Engineer: A lone tryptophan marks this site on our target, a bacterial CopG family transcriptional regulator.

The target: MKTLSNTTSVKLEDSVKTRIKNLAAIRKRTPHSIMVEAIEEYIDKAEKREAFRQEGINVYNDYLNNGLHLPVEEAIAWLNELANGNYVEPPKCHL

The starting minibinder: DDDEKSSLFSFVIVLDEDDGGDKETKLYVFDDDGNQILKLVFSFDDDDDDDDDTIREVKVYFNEGDDDDEEEFVFSGDNIKKLLKLAKKIFKKR

The predicted pose of the binder on its target:
């Protein structure tokens, strides 16, 4: 039974290949599994960073449209209450 | 008048999520140019009626270094006071 190969090739410098092989041996894993994990971790981080950046753009645009925000001094006061062990509702954003 | 806050204004947007028992509060912190400096996610544990468990953990996300790095730091227990001191410095930095 033939399955269609879905292989992607990347060219790595020899020093990087050696580092991957050595790490894989230390962790008792294949070089392939180390590379897949590294790629997935990088992609996961990059996607989270992009989502974080996009969410910030949306939140900032809402501020530009309505002016609602929390001055940093009020945020610090809330954080100080939490640090003292006092649960306090977060302050509401305002004009 | 012209010296009321020489440092640039930073502000926070607070999003509060109540999902049936566990509570999450998000702070988005911006500089006065509109760049997102960091995001803090507070997770609260208030359902087991123990004292001293109001904050379960705080996750801090910020972009440090050049372009591609986002750091996630998790603070719990006594480390929350260190986080709050760090956040105060970040909030007031120009």
């Amino acid at each position: 039974m033939k399955t269609l190969s879905n292989t992607t090739s990347v060219k790595l410098e020899d020093s990087v290949k050696t580092r991957i092989k050595n790490l894989a041996a230390i962790r008792k894993r294949t070089p392939h599994s180390i590379m897949v994990e590294a790629i997935e971790e990088y992609i996961d981080k990059a996607e989270k960073r992009e989502a974080f950046r996009q969410e910030g753009i949306n939140v900032y645009n809402d501020y530009l449209n309505n002016g609602l925000h929390l001055p940093v001094e009020e945020a610090i006061a809330w954080l100080n209450e939490l640090a003292n062990g006092n649960y306090v509702e977060p302050p509401k954003c305002h004009l | 008048d012209d010296d009321e806050k020489s440092s640039l204004f930073s502000f926070v947007i607070v999003l509060d999520e109540d999902d049936g028992g566990d509570k999450e509060t998000k702070l988005y912190v911006f500089d006065d140019d509109g760049n997102q400096i960091l995001k803090l996610v507070f997770s609260f544990d208030d359902d087991d009626d123990d004292d001293d468990d109001t904050i379960r953990e705080v996750k801090v996300y910020f972009n440090e270094g050049d372009d591609d790095d986002e750091e996630e730091f998790v603070f719990s227990g006594d480390n929350i006071k260190k986080l709050l001191k760090l956040a105060k410095k970040i909030f007031k930095k120009r």

Analyst: All structures and binding effects here are computed, not measured. Swapped residues are the binder's, and those they touch are the target's.

Engineer: Take leucine in place of both Phe11 and Val14, and proline in place of Asp53. Phe11 touches target Tyr60, Tyr63 and His69; Val14, Leu70 and Pro90; Asp53, nothing steadily. Which way does binding move?

Analyst: Upward, by prediction, making this mutant the current lead. Leu11 keeps those partners, Leu14 trades Pro90 for Trp78, and binder Pro53 and Asp52 reach Tyr87. Covering these rings may help.

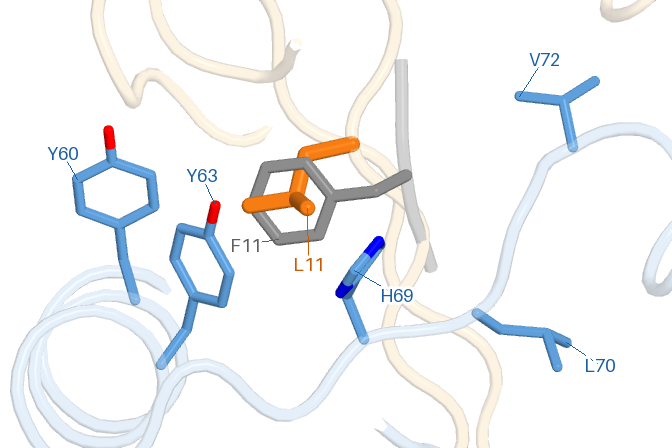
Leucine (orange) in place of Phe11 (gray), with target Tyr60, Tyr63 and His69 (blue). The close-ups each come from a single predicted structure, whose polar contacts are dashed; the text follows the consensus of the predictions, so the two can differ.

Engineer: Does alanine in place of Gly34, with arginine in place of Asn63, at least equal the current lead? The originals graze Tyr60 and Phe52, respectively.

Analyst: Yes, a predicted match, so neither stays. Both settle against those rings, apparently to little effect.

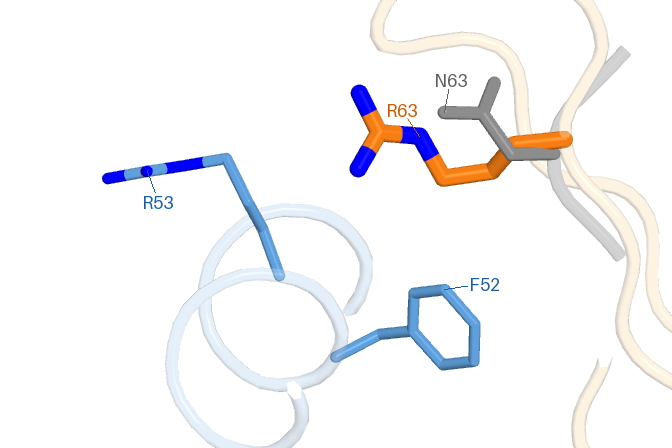
Arginine in place of Asn63, with target Phe52 and Arg53.

Engineer: Would proline in place of Gly34 and leucine in place of Glu70 help? Gly34 skims Tyr60; Glu70 meets Phe52.

Analyst: Probably, yes; this predicted gain becomes the current lead. Pro34 rests on Tyr60, binder Leu70 spans Lys48, Arg49 and Phe52, and binder Ile37 joins Phe52. Nonpolar side chains plausibly suit these rings and the charged residues' hydrocarbon stems.

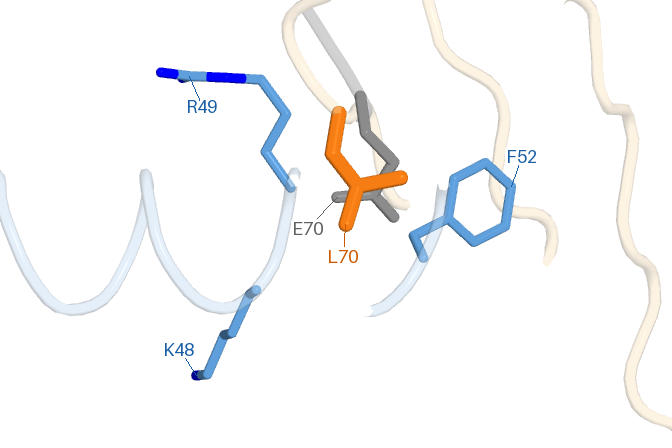
Leucine in place of Glu70, with target Lys48, Arg49 and Phe52.

Engineer: Is binding weaker or stronger with alanine in place of Pro34, which touches Tyr60, and valine in place of Tyr61, which touches Phe52?

Analyst: Roughly equal, as modelled; the lead stands. The smaller residues keep those partners, which may suffice.

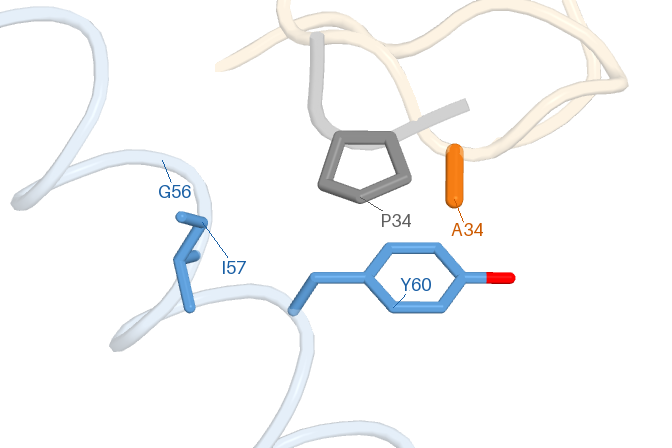
Alanine in place of Pro34, with target Gly56, Ile57 and Tyr60.

Engineer: How is binding with tyrosine in place of Ile13 and asparagine in place of Asp68? Ile13 contacts target Val59, Tyr63 and His69; Asp68 brushes Arg49.

Analyst: Predicted to be much as before, so neither stays. Tyr13 keeps Val59 and hydrogen-bonds to Asp62, while the backbone hydrogen bond to target Leu70 passes from binder Val12 to Ser10. Gains may offset losses.

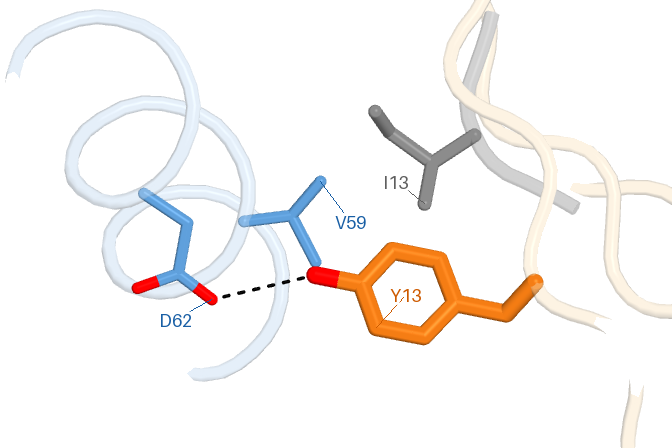
Tyrosine in place of Ile13, old binder overlaid on the new pose, with target Val59 and Asp62.

Engineer: What impact comes from serine in place of Asp52, isoleucine in place of Pro53 and alanine in place of Phe62? The first two touch Tyr87; Phe62 grazes Phe52.

Analyst: Negligible, by prediction; the lead holds. Ser52 lets go, but Ile53 still covers Tyr87, perhaps adequately.

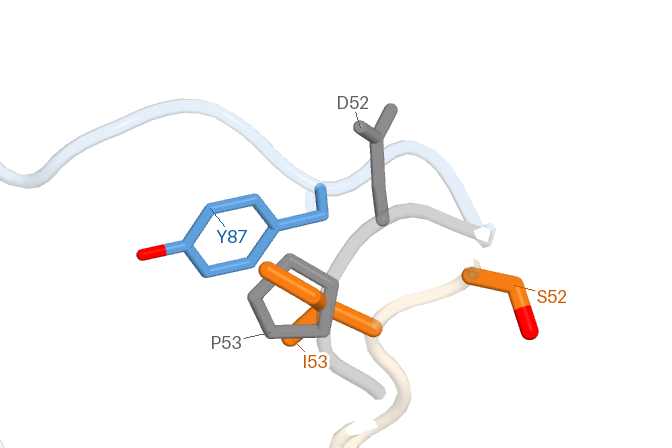
Isoleucine in place of Pro53 and serine in place of Asp52, with target Tyr87.

Engineer: Where does binding go with leucine in place of Phe42 and alanine in place of Asp68? Phe42 lies against Trp78, Leu79 and Leu82; Asp68 skims Arg49.

Analyst: No shift is predicted, and neither is kept. Leu42 retains only Trp78; new contacts elsewhere, including binder Val12 against Ala75, may compensate.

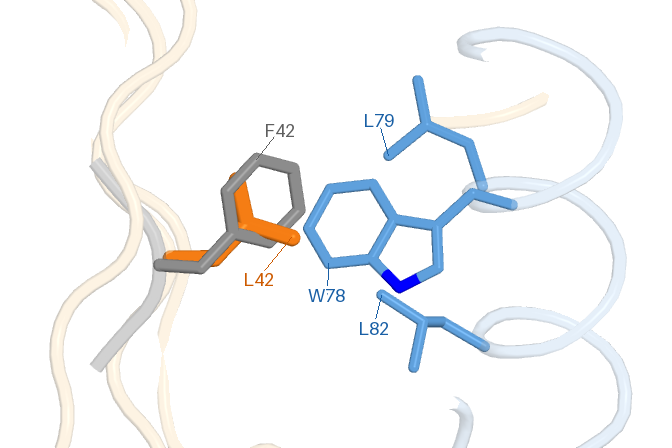
Leucine in place of Phe42, with target Trp78, Leu79 and Leu82.

Engineer: Consider tyrosine in place of Phe42, on that same patch, and glycine in place of Pro53, on Tyr87. Does this mutant reach the lead's standard?

Analyst: No, it is predicted to fall far short. Tyr42 loses Leu79, and Gly53 scarcely reaches Tyr87. A hydroxyl in greasy surroundings, a looser loop, or both could be responsible.

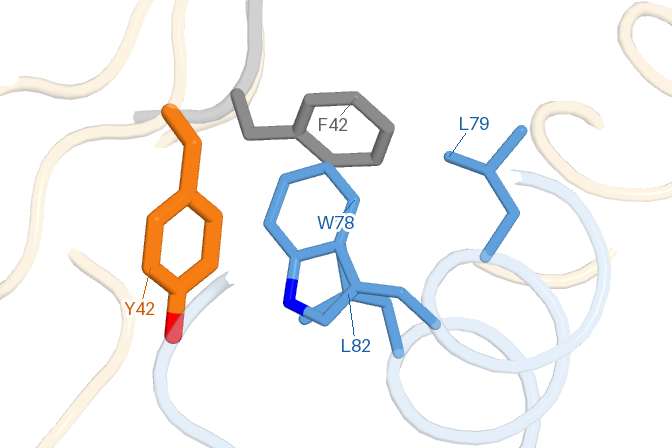
Tyrosine in place of Phe42, with target Trp78, Leu79 and Leu82.

Engineer: Would threonine in place of Asp16 and tyrosine in place of Leu84 improve things? Asp16 brushes Pro90; Leu84 meets Leu79, Asn80 and Ala83.

Analyst: Probably not; computed binding is unchanged, as is the lead. Both positions keep their partners, which may explain it.

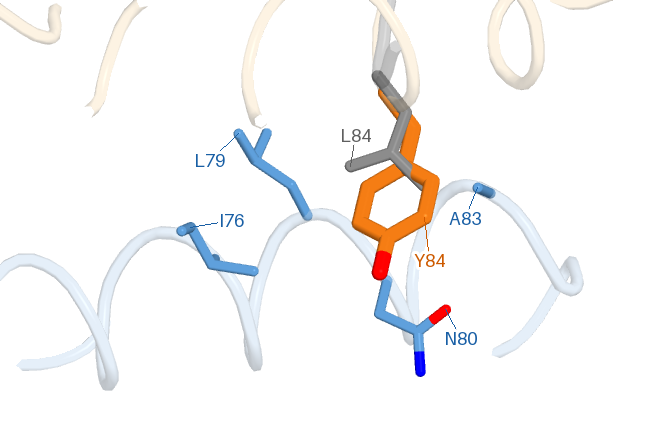
Tyrosine in place of Leu84, with target Leu79, Asn80 and Ala83.

Engineer: Pair threonine in place of Asp16, near Pro90, with tyrosine in place of Asn63, on Phe52. Weaker or stronger?

Analyst: Stronger, the predictions say, and both enter the current lead. Binder Tyr63 covers Phe52 and Arg53, while binder Lys23 pairs with Glu89 and Lys88 with Asn80. Thr16 still hardly reaches Pro90, so the added ring seems the likelier cause, though it is never tested alone.

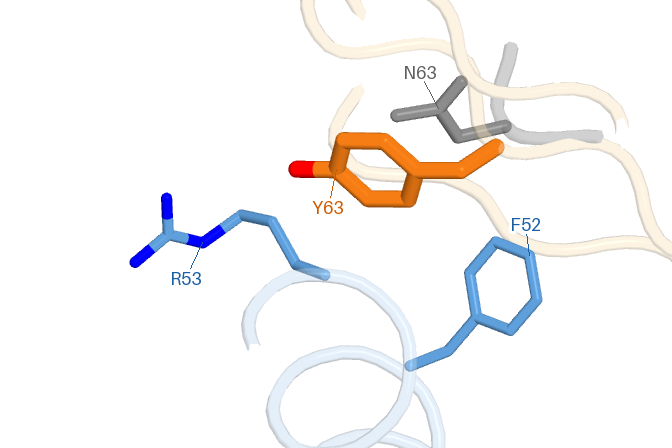
Tyrosine in place of Asn63, with target Phe52 and Arg53.

Engineer: Take asparagine in place of Ile13, tyrosine in place of Lys39 and tryptophan in place of Phe91. Ile13 occupies the Val59 patch; Lys39 touches Phe52 and salt-bridges Glu55; Phe91 meets Val72, Ile76 and Leu79. How well does this bind?

Analyst: Far less well, as modelled. The pose shifts, Asn13 largely disengages, Tyr39 lacks the salt bridge, Trp91 loses Leu79, and binder Val12 loses its backbone bond. Polarity, lost charge or bulk could each contribute.

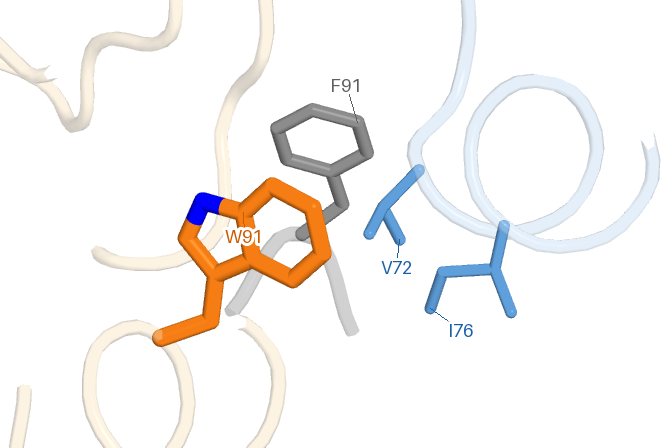
Tryptophan in place of Phe91, old binder overlaid on the new pose, with target Val72 and Ile76.

Engineer: What is the effect of asparagine in place of Pro34, on Tyr60, and arginine in place of Lys85, which grazes Ala83?

Analyst: Negative, by prediction. Asn34 hydrogen-bonds to Tyr60, but binder Ile37 leaves Phe52 and Gly56, and binder Leu14 leaves Pro90. Lost packing may outweigh new polar contacts.

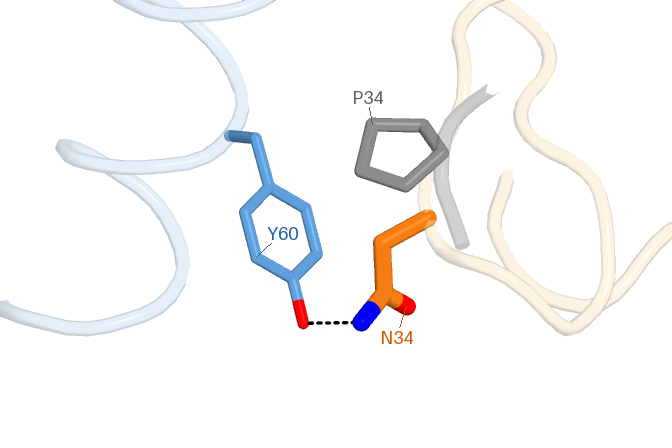
Asparagine in place of Pro34, with target Tyr60.

Engineer: Does binding shift with tyrosine in place of Phe30 and glutamate in place of Asp69? Phe30 covers Gly56, Val59 and Tyr60; Asp69 brushes Arg49.

Analyst: In neither direction, as computed, so the lead remains. Tyr30 loses Val59 but hydrogen-bonds to the backbone of Gly56 and Tyr60, possibly an even trade.

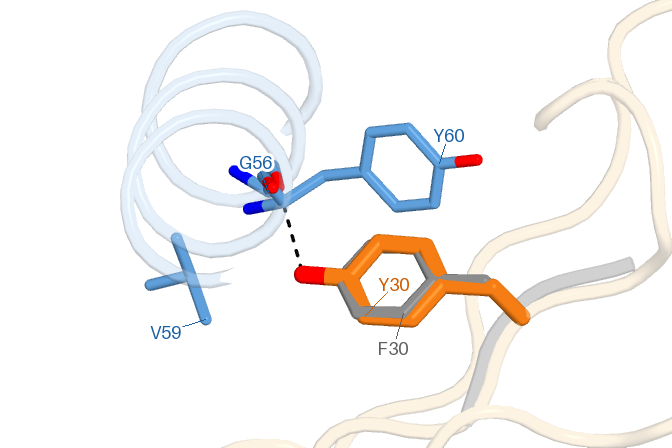
Tyrosine in place of Phe30, with target Gly56, Val59 and Tyr60.

Engineer: Take arginine in place of Ile13, on the Val59 patch, and tyrosine in place of Leu84, now on Leu82 and Ala83. At least as good as the lead?

Analyst: No, predicted binding falls short. Arg13 abandons the patch and only skims Cys93. Tyr84 is tolerated in an earlier mutant, so I suspect the charge at 13, without proof.

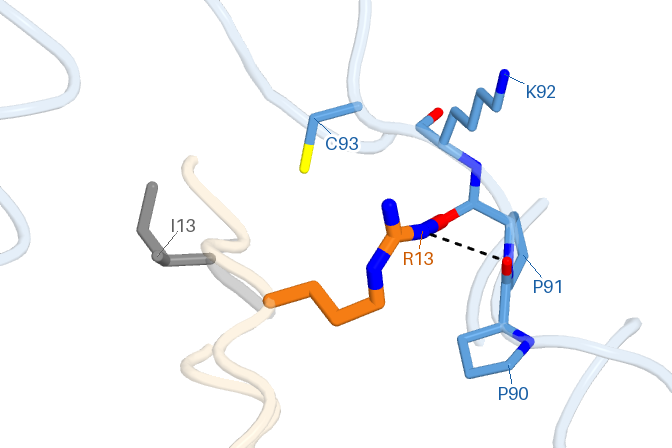
Arginine in place of Ile13, old binder overlaid on the new pose, with target Pro90 through Cys93.

Engineer: Would tyrosine in place of both Asp32 and Leu70, plus methionine in place of Phe42, be better? Asp32 grazes Tyr60, binder Leu70 touches Arg49 and Phe52, and Phe42 covers the Trp78 patch.

Analyst: Probably not; the prediction is far worse. Tyr32 gains a backbone hydrogen bond with Tyr60 and Tyr70 adds Lys48, while Met42 keeps only Trp78. Leu42 loses the same partners without evident cost, so contacts don't explain this drop.

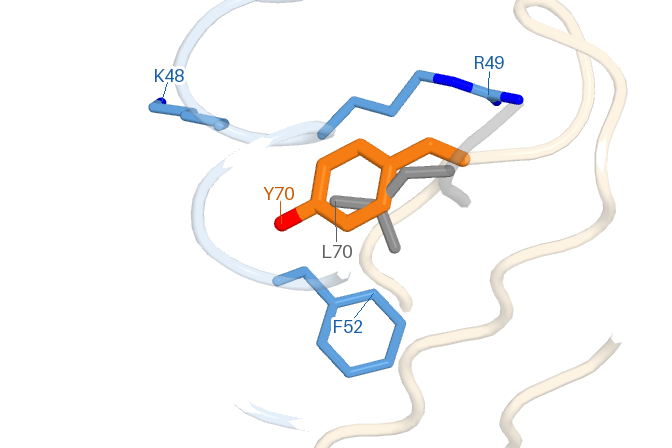
Tyrosine in place of Leu70, with target Lys48, Arg49 and Phe52.

Engineer: And proline in place of Ile13, on the Val59 patch, with aspartate in place of Leu14, on target Leu70, Trp78, Pro90 and Pro91: weaker or stronger?

Analyst: Weaker is the expectation. The pose shifts, both leave their patches, and binder Val12 loses its backbone bond. Proline may distort the strand, and aspartate probably resists burial.

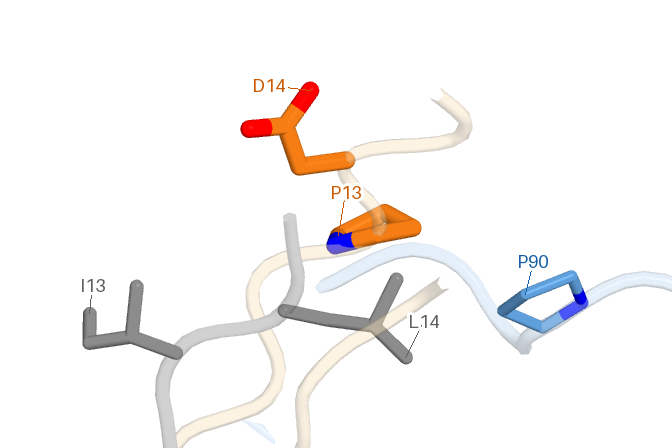
Proline in place of Ile13 and aspartate in place of Leu14, old binder overlaid on the new pose, with target Pro90.

Engineer: Which design is best overall?

Analyst: The one carrying Leu11, Leu14, Thr16, Pro34, Pro53, Tyr63 and Leu70. It is predicted to bind far better than the start, with a confidently modelled interface.

Its sequence: DDDEKSSLFSLVILLTEDDGGDKETKLYVFDDDPNQILKLVFSFDDDDDDDDPTIREVKVYFYEGDDDDLEEFVFSGDNIKKLLKLAKKIFKKR

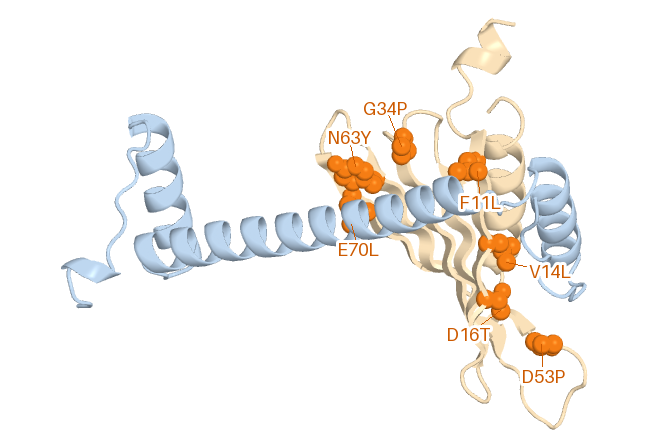
The final complex, target pale blue and binder pale orange, with changed side chains as orange spheres.

Engineer: What does this target want?

Analyst: The predictions favor a nonpolar binder strand at 11 to 14, backbone-bonded to target Leu70 and reaching Val59, Tyr60 and Trp78. They favor hydrophobic side chains at binder 42, 84 and 91 along the Trp78 helix, and compact nonpolar residues at 34 and 53 against Tyr60 and Tyr87. Around target Phe52, they favor binder Tyr63 and Leu70, with binder Lys39 bridging to Glu55.

They discourage asparagine, arginine or proline at binder 13, aspartate at 14 and asparagine at 34. The steepest predicted losses combine Tyr42 with Gly53, Met42 with Tyr32 and Tyr70, or Asn13 with Tyr39 and Trp91. Every mutant combines swaps, so each single-position preference remains an inference.